# Designing a minibinder for an Aha1-like domain

The target is an Activator of Hsp90 ATPase homologue 1/2-like C-terminal domain-containing protein, and the sequence here may be one domain of it. Its binding site spans helices, strands and loops, mixing aromatic side chains with charged ones.

Target sequence: MTAELDPARILKFDRLVRAPIDLVFEMFSDARHLDAWWGPDGFQNETHEMDFSVGGLWRYTMHGPDGKDWPNWIRYREITPPSRISYEHGGEMGEPAHFDGIITFGTEGDQTRVTMILIFPTQEARDATFKFGAIEGGKQTLARLDAYVSAIHSSS

Starting binder, 66 residues: SLLTDEQYKKLAKKLGSAPMIYFPFFMRDVAEVKEDKDGNLIFYNKDGKVIFKVNLDSDSDPKFFD

The predicted pose of the binder on its target:
Amino acid sequence: MTAELDPARILKFDRLVRAPIDLVFEMFSDARHLDAWWGPDGFQNETHEMDFSVGGLWRYTMHGPDGKDWPNWIRYREITPPSRISYEHGGEMGEPAHFDGIITFGTEGDQTRVTMILIFPTQEARDATFKFGAIEGGKQTLARLDAYVSAIHSSS
Amino acid sequence: SLLTDEQYKKLAKKLGSAPMIYFPFFMRDVAEVKEDKDGNLIFYNKDGKVIFKVNLDSDSDPKFFD
């Protein structure tokens, strides 16, 4: 994997999540978790298949609030528990990925800083995605992770 | 739905694959879509302001508004 961190092609967002690193990492490893929290407010996921391993595929449908369904796939490139996942993220199977993603996890006290980095093929694609609200959507996604995993953590 | 399935497919081809991840999130803020005389789709928010304009059948670039 090449570290192509051209700032013009990157969107980045992070959150300090109220759970320890191994538990937070686990929230990315299983469709039962991902279907509950992955995505911005108002969207629901339906996983069709998931293989959480290098080269494995997570294929799901995102059900939007207007009744429109959006196909999604993620193919994993790197999985280094508990600190790092990298992947390709696309829509329709057989079409090119939309972007590459990197998720990093770092311990901060008894909590975990989760950072998501989206790497776009061009600045134009990054800018259009930004204009559709990707930063706010990404913040909502990480807030849903935080709420989900902290509820599990506090009940254990 | 504010857009037909055909319009969604054309939009996805025009915008490229990457922005379509967040297009559903963007559509939460859209109250109305109208077509103008030149074939542009005009997207309005709930305050009646234009926020996005695109012609699905031309080479013109999509336009975002403040």
């Amino acid at each position: 994997m090449t570290a192509e961190l051209d700032p013009a092609r990157i969107l980045k967002f992070d959150r300090l999540v109220r759970a320890p690193i191994d538990l937070v990492f686990e929230m990315f490893s299983d469709a039962r978790h991902l279907d509950a929290w992955w995505g911005p407010d108002g969207f629901q996921n339906e996983t069709h298949e998931m293989d959480f391993s290098v080269g494995g595929l997570w294929r799901y449908t995102m059900h939007g609030p207007d009744g429109k369904d959006w196909p999604n796939w993620i193919r994993y490139r790197e999985i280094t528990p508990p600190s790092r996942i990298s992947y390709e993220h696309g829509g329709e199977m057989g079409e090119p990925a939309h972007f590459d993603g990197i998720i990093t996890f770092g311990t901060e006290g008894d909590q975990t800083r989760v950072t998501m980095i989206l790497i776009f093929p061009t600045q134009e694609a990054r800018d259009a995605t930004f204009k559709f609200g990707a930063i706010e959507g990404g913040k909502q996604t990480l807030a849903r992770l935080d709420a989900y995993v902290s509820a599990i953590h506090s009940s254990s | 739905s504010l857009l037909t399935d055909e319009q969604y497919k054309k939009l996805a081809k025009k915008l490229g694959s990457a922005p379509m991840i967040y297009f559903p999130f963007f559509m939460r803020d859209v109250a109305e879509v109208k077509e103008d005389k030149d074939g542009n789709l005009i997207f309005y928010n709930k305050d009646g302001k234009v926020i996005f304009k695109v012609n699905l059948d031309s080479d013109s670039d999509p336009k975002f508004f403040d």

The starting binder meets the site mainly through its second helix, which lies against target F43, W70, H98, F99 and F132. All structures are computer models, and every outcome is predicted from them rather than measured. Each mutant is compared with the parent sequence, meaning the best design so far.

## Mutant 1

Q: What does P to Y at position 24, in the binder's second helix, do?

A: The mutant is expected to be a stronger binder and becomes the parent sequence. Proline rests against target F43 and W70, while tyrosine keeps F43 and trades W70 for P65 and D66. The larger ring plausibly covers this loop better, although the whole binder also shifts, altering contacts elsewhere.

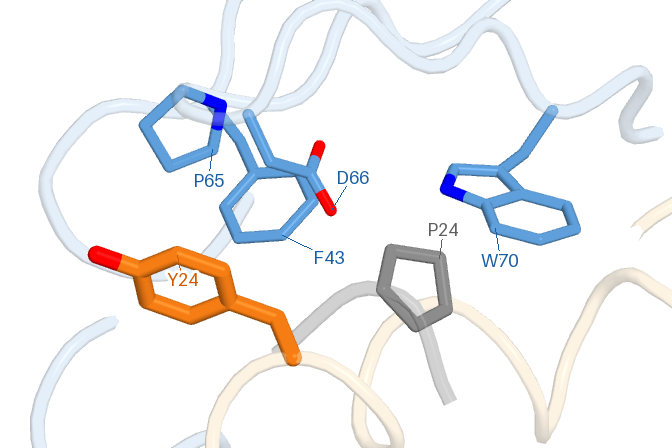
P to Y at position 24, with the old side chain gray, the new one orange and target F43, P65, D66 and W70 blue. In every panel, a dashed line is a polar contact in that particular model; only those that persist from model to model count as bonds in the text.

## Mutant 2

Q: How does Y to F at position 22, in the same helix, fare?

A: It performs about the same in silico, so tyrosine stays. Both rings touch target T129, F132, A134 and G137, though phenylalanine misses G133. The hydroxyl seems to contribute little.

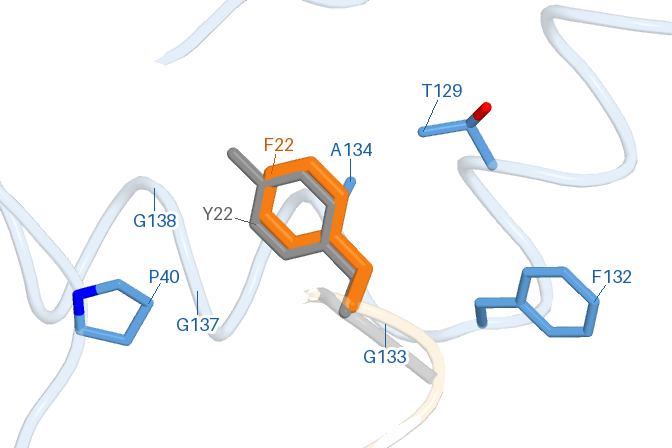
Y to F at position 22, beside target T129, F132, A134 and G137.

## Mutant 3

Q: What comes of P to I at position 19, early in the second helix?

A: This mutant outperforms the parent sequence by a wide margin in silico, and the edit is carried forward. Proline touches only target H98, whereas isoleucine also reaches F99 and F132, probably filling space among these rings with nonpolar bulk. Binder Y24 also gains hydrogen bonds to target D66 and W70.

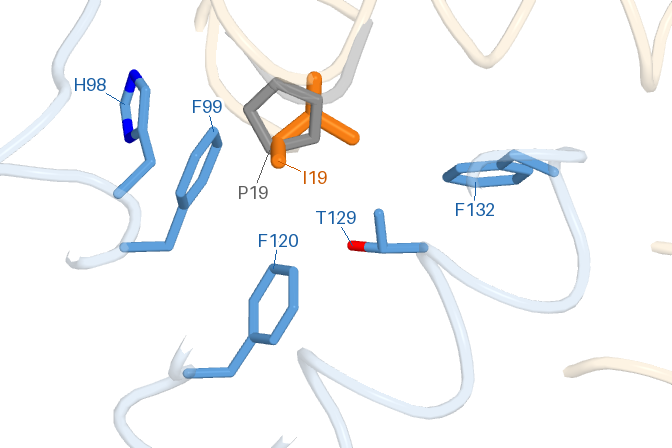
P to I at position 19, among target H98, F99 and F132.

## Mutant 4

Q: Does K to E at position 63, in the fourth strand, make a difference?

A: Predicted binding is essentially unchanged, and lysine remains. Neither residue has a lasting contact with the target, which likely explains why reversing the charge matters so little.

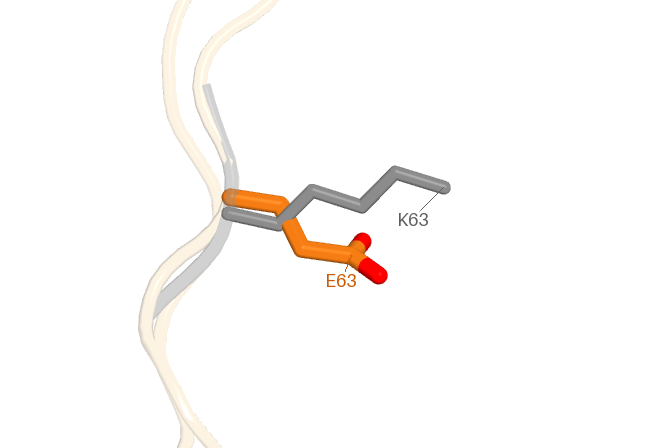
K to E at position 63, with no target residue near enough to draw.

## Mutant 5

Q: What about I to T at position 19, in the second helix?

A: It underperforms in silico, so isoleucine stays. Threonine holds on to target F99 but loses H98 and F132. It branches like isoleucine but is smaller and polar, apparently a poorer match for these aromatic surroundings.

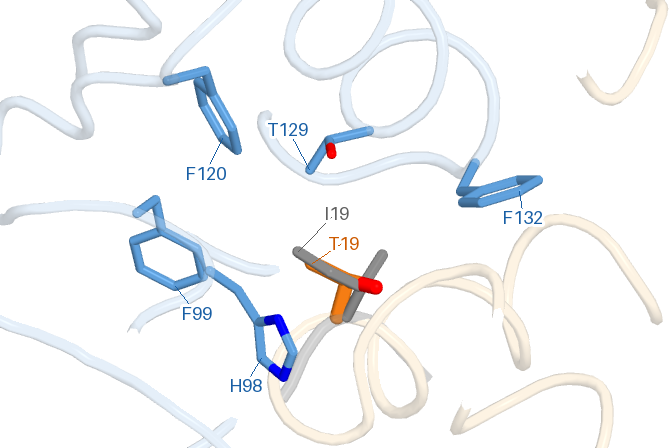
I to T at position 19, with target H98, F99 and F132.

## Mutant 6

Q: How does the neighboring edit, M to L at position 20, turn out?

A: A much weaker binder is expected, and methionine is retained. Both side chains touch target W70, but binder S17 and I21 lose their contacts with target P71 and P40, respectively, and binder Y24 loses its hydrogen bond to target D66. Branched leucine may fit less easily than flexible methionine, disturbing the helix's seating.

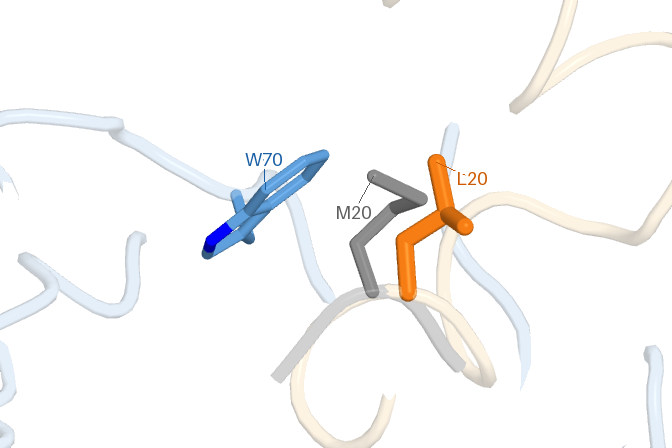
M to L at position 20, next to target W70.

## Mutant 7

Q: What follows from F to Y at position 26, late in the second helix?

A: The mutant is expected to be a weaker binder and is set aside. Either ring lies against target F132, with a hydrogen bond between the backbones. Binder Y24, however, loses its hydrogen bonds and its contact with target W70, suggesting that accommodating the hydroxyl unsettles nearby positions.

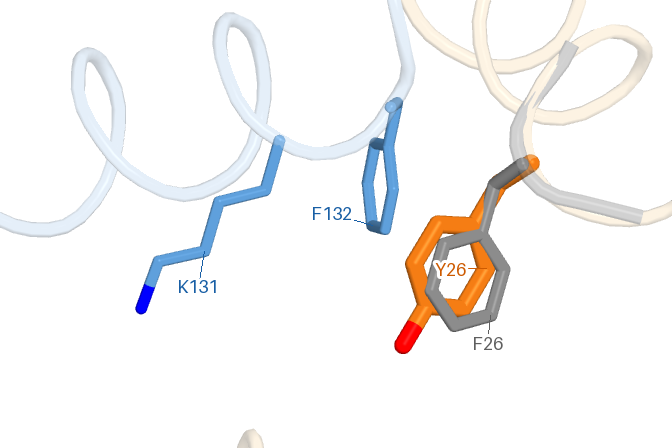
F to Y at position 26, beside target K131 and F132.

## Mutant 8

Q: And F to Y at position 64, in the fourth strand?

A: In silico it underperforms, leaving the parent sequence as it is. Both rings meet target A128, K131 and F132, so the contacts do not explain the decline.

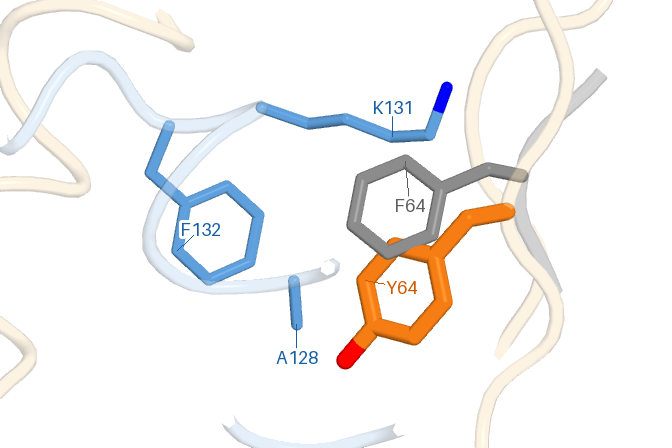
F to Y at position 64, near target A128, K131 and F132.

## Mutant 9

Q: What is the effect of Y to F at position 8, in the first helix?

A: Weaker binding is predicted, so tyrosine is kept. Each ring sits against target K68 and W70. The hydroxyl might suit the polar surroundings of that lysine, but no lost contact accounts for the result.

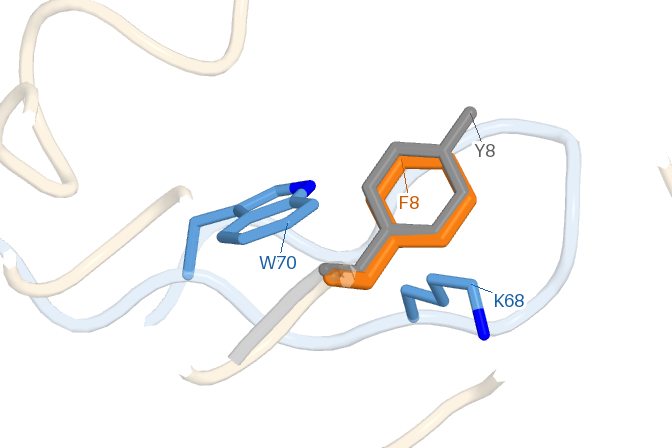
Y to F at position 8, alongside target K68 and W70.

## Mutant 10

Q: Where does A to Y at position 18, early in the second helix, lead?

A: The mutant underperforms badly in silico and is dropped. Alanine touches target H98, and tyrosine adds F99 and F120. Meanwhile binder I19 loses target F99, and binder Y24 loses its hydrogen bonds. The big ring probably crowds its neighbor out, so extra contact at one position can cost the interface as a whole.

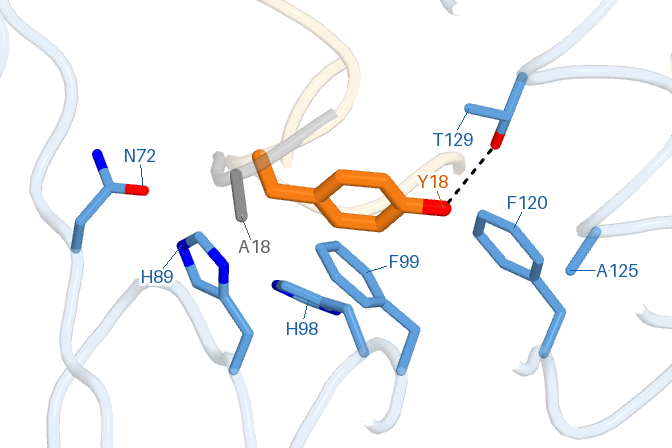
A to Y at position 18, among target H89, H98, F99 and F120.

## Mutant 11

Q: How does F to W at position 25, in the second helix, compare?

A: It is expected to be a far weaker binder, and phenylalanine stays. Both residues touch target P40, E136 and Q140, but tryptophan loses G137. Binder I21 also parts from target W70, and binder R28 loses its salt bridge to target E136. The larger ring may be unable to settle as closely against the target helix.

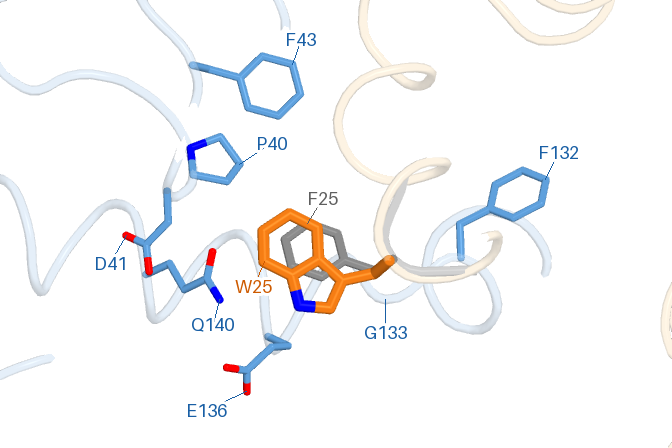
F to W at position 25, with target P40, E136 and Q140.

## Mutant 12

Q: What happens with K to I at position 13, in the first helix?

A: This mutant underperforms in silico and is not kept. Lysine forms a salt bridge with target E95, while the shorter, uncharged isoleucine finds no stable partner. Losing that charge pairing is a likely cause, though binder Y24 also loses its hydrogen bonds.

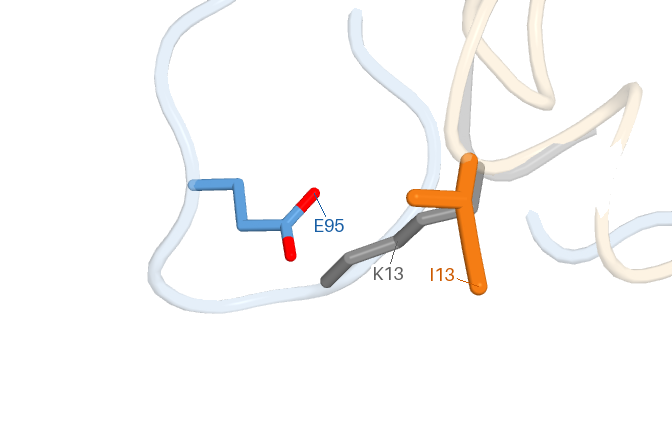
K to I at position 13, near target E95.

## Mutant 13

Q: What does R to H at position 28, late in the second helix, bring?

A: Predicted binding is much weaker, so arginine remains. Its salt bridge with target E136 gives way to a histidine hydrogen bond with the backbone of target K131, and binder Y24 loses its hydrogen bonds. Shorter and mostly neutral, histidine seems a poor substitute beside an acidic partner.

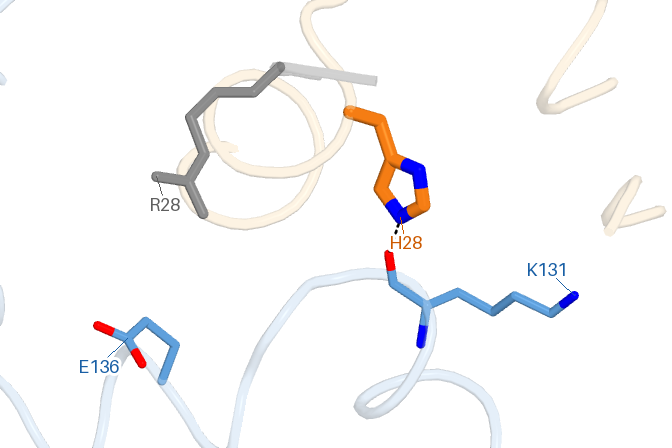
R to H at position 28, with target K131 and E136.

## Mutant 14

Q: How does the second helix take I to P at position 21?

A: The mutant is roughly level with the parent sequence in silico, and isoleucine stays. Proline keeps target F43 and M62 while giving up P40 and W70. Proline often disrupts helices, but it may be tolerated here because the position is near the helix's start.

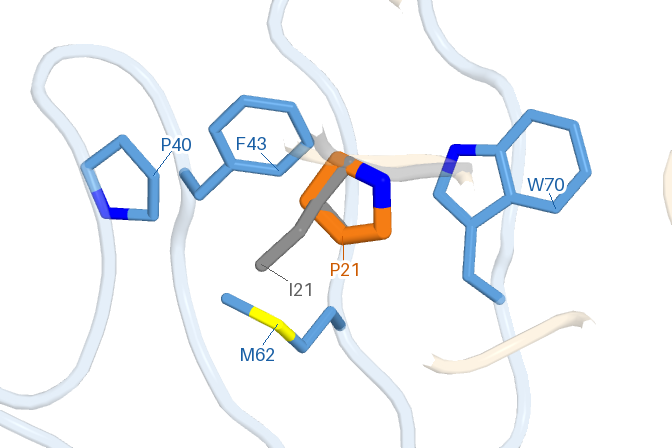
I to P at position 21, among target P40, F43, M62 and W70.

## Mutant 15

Q: What results from F to Q at position 26, in the same helix?

A: A far weaker binder is expected, and the edit is discarded. Glutamine still touches target F132, but the backbone hydrogen bond disappears, as does the bond from binder Y24 to target W70. Together with the tyrosine result, this suggests a preference for a wholly nonpolar ring.

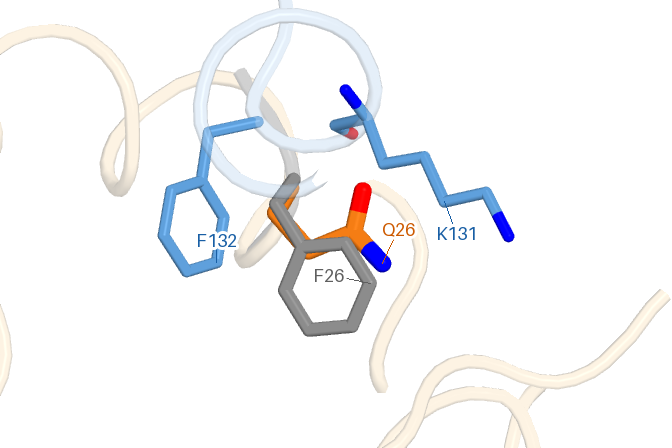
F to Q at position 26, next to target K131 and F132.

## Mutant 16

Q: What about G to E at position 16, in the loop before the second helix?

A: It underperforms heavily in silico, so glycine is retained. Glycine only grazes target H98, whereas glutamate lies against it. Binder S17 loses its contact with target P71, and binder Y24 loses its hydrogen bonds. The turn may need glycine's small size or backbone freedom to position the helix.

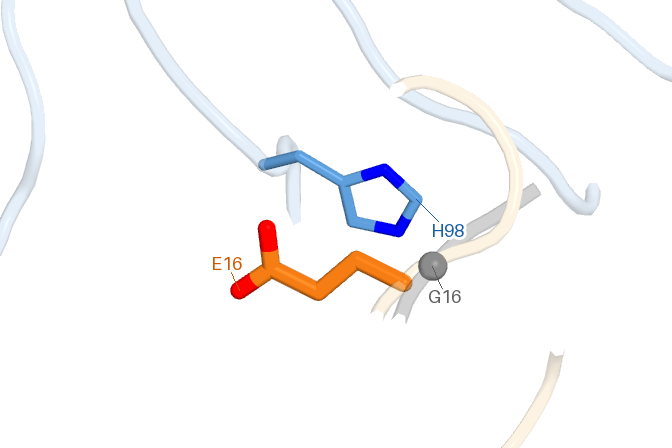
G to E at position 16, beside target H98.

## Mutant 17

Q: How does Y to R at position 24, in the second helix, perform?

A: It is expected to be a weaker binder, and tyrosine stays. Arginine keeps target F43 and P65 and hydrogen-bonds to the backbone of target D41, but it lets go of D66 and W70. Tyrosine's rigid ring and hydroxyl appear to suit this partly aromatic, partly polar patch better.

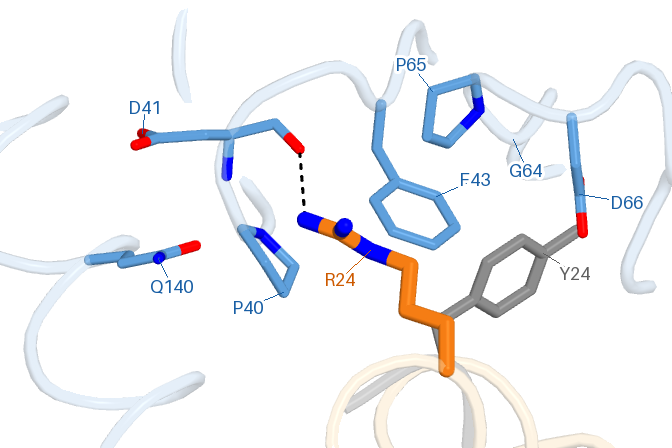
Y to R at position 24, with target D41, F43, P65, D66 and W70.

## What this target wants from a binder

The best design carries P to Y at position 24 and P to I at position 19. It far outperforms the starting binder in silico, and its interface is predicted with confidence.

Final sequence: SLLTDEQYKKLAKKLGSAIMIYFYFFMRDVAEVKEDKDGNLIFYNKDGKVIFKVNLDSDSDPKFFD

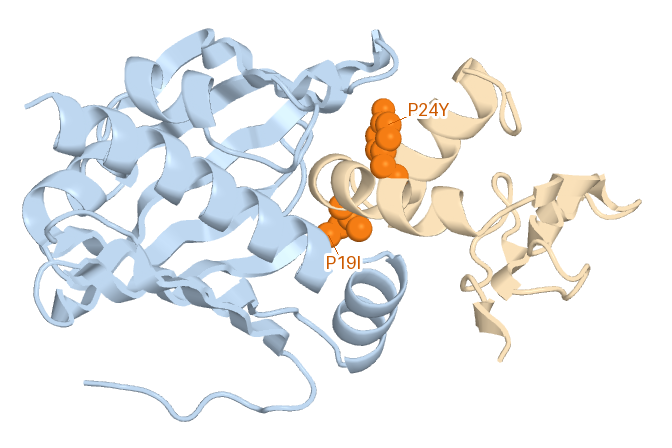
The final complex, with the target pale blue, the binder pale orange and the side chains changed from the start as orange spheres.

The predictions favor a largely nonpolar second helix with closely fitted side chains. Binder I19 supplies bulk among target H98, F99 and F132, while binder Y24 offers a ring to target F43 and P65 and hydrogen bonds to D66 and W70. The models also prefer a flexible methionine at binder position 20 and phenylalanines at 25 and 26.

Around that core, they favor tyrosine at binder position 8, phenylalanine at 64, small residues at 16 and 18, and positive charges at 13 and 28 facing target E95 and E136, respectively. Binder positions 21, 22 and 63 each tolerate the one substitution tried.

The predictions argue against added bulk at binder positions 16, 18 and 25, leucine at 20, more polar side chains at 19, 26 and 64, and removing the charges at 13 and 28. Many underperforming mutants also lose hydrogen bonds at binder Y24, so an edit is best judged by its effect across the whole modelled interface.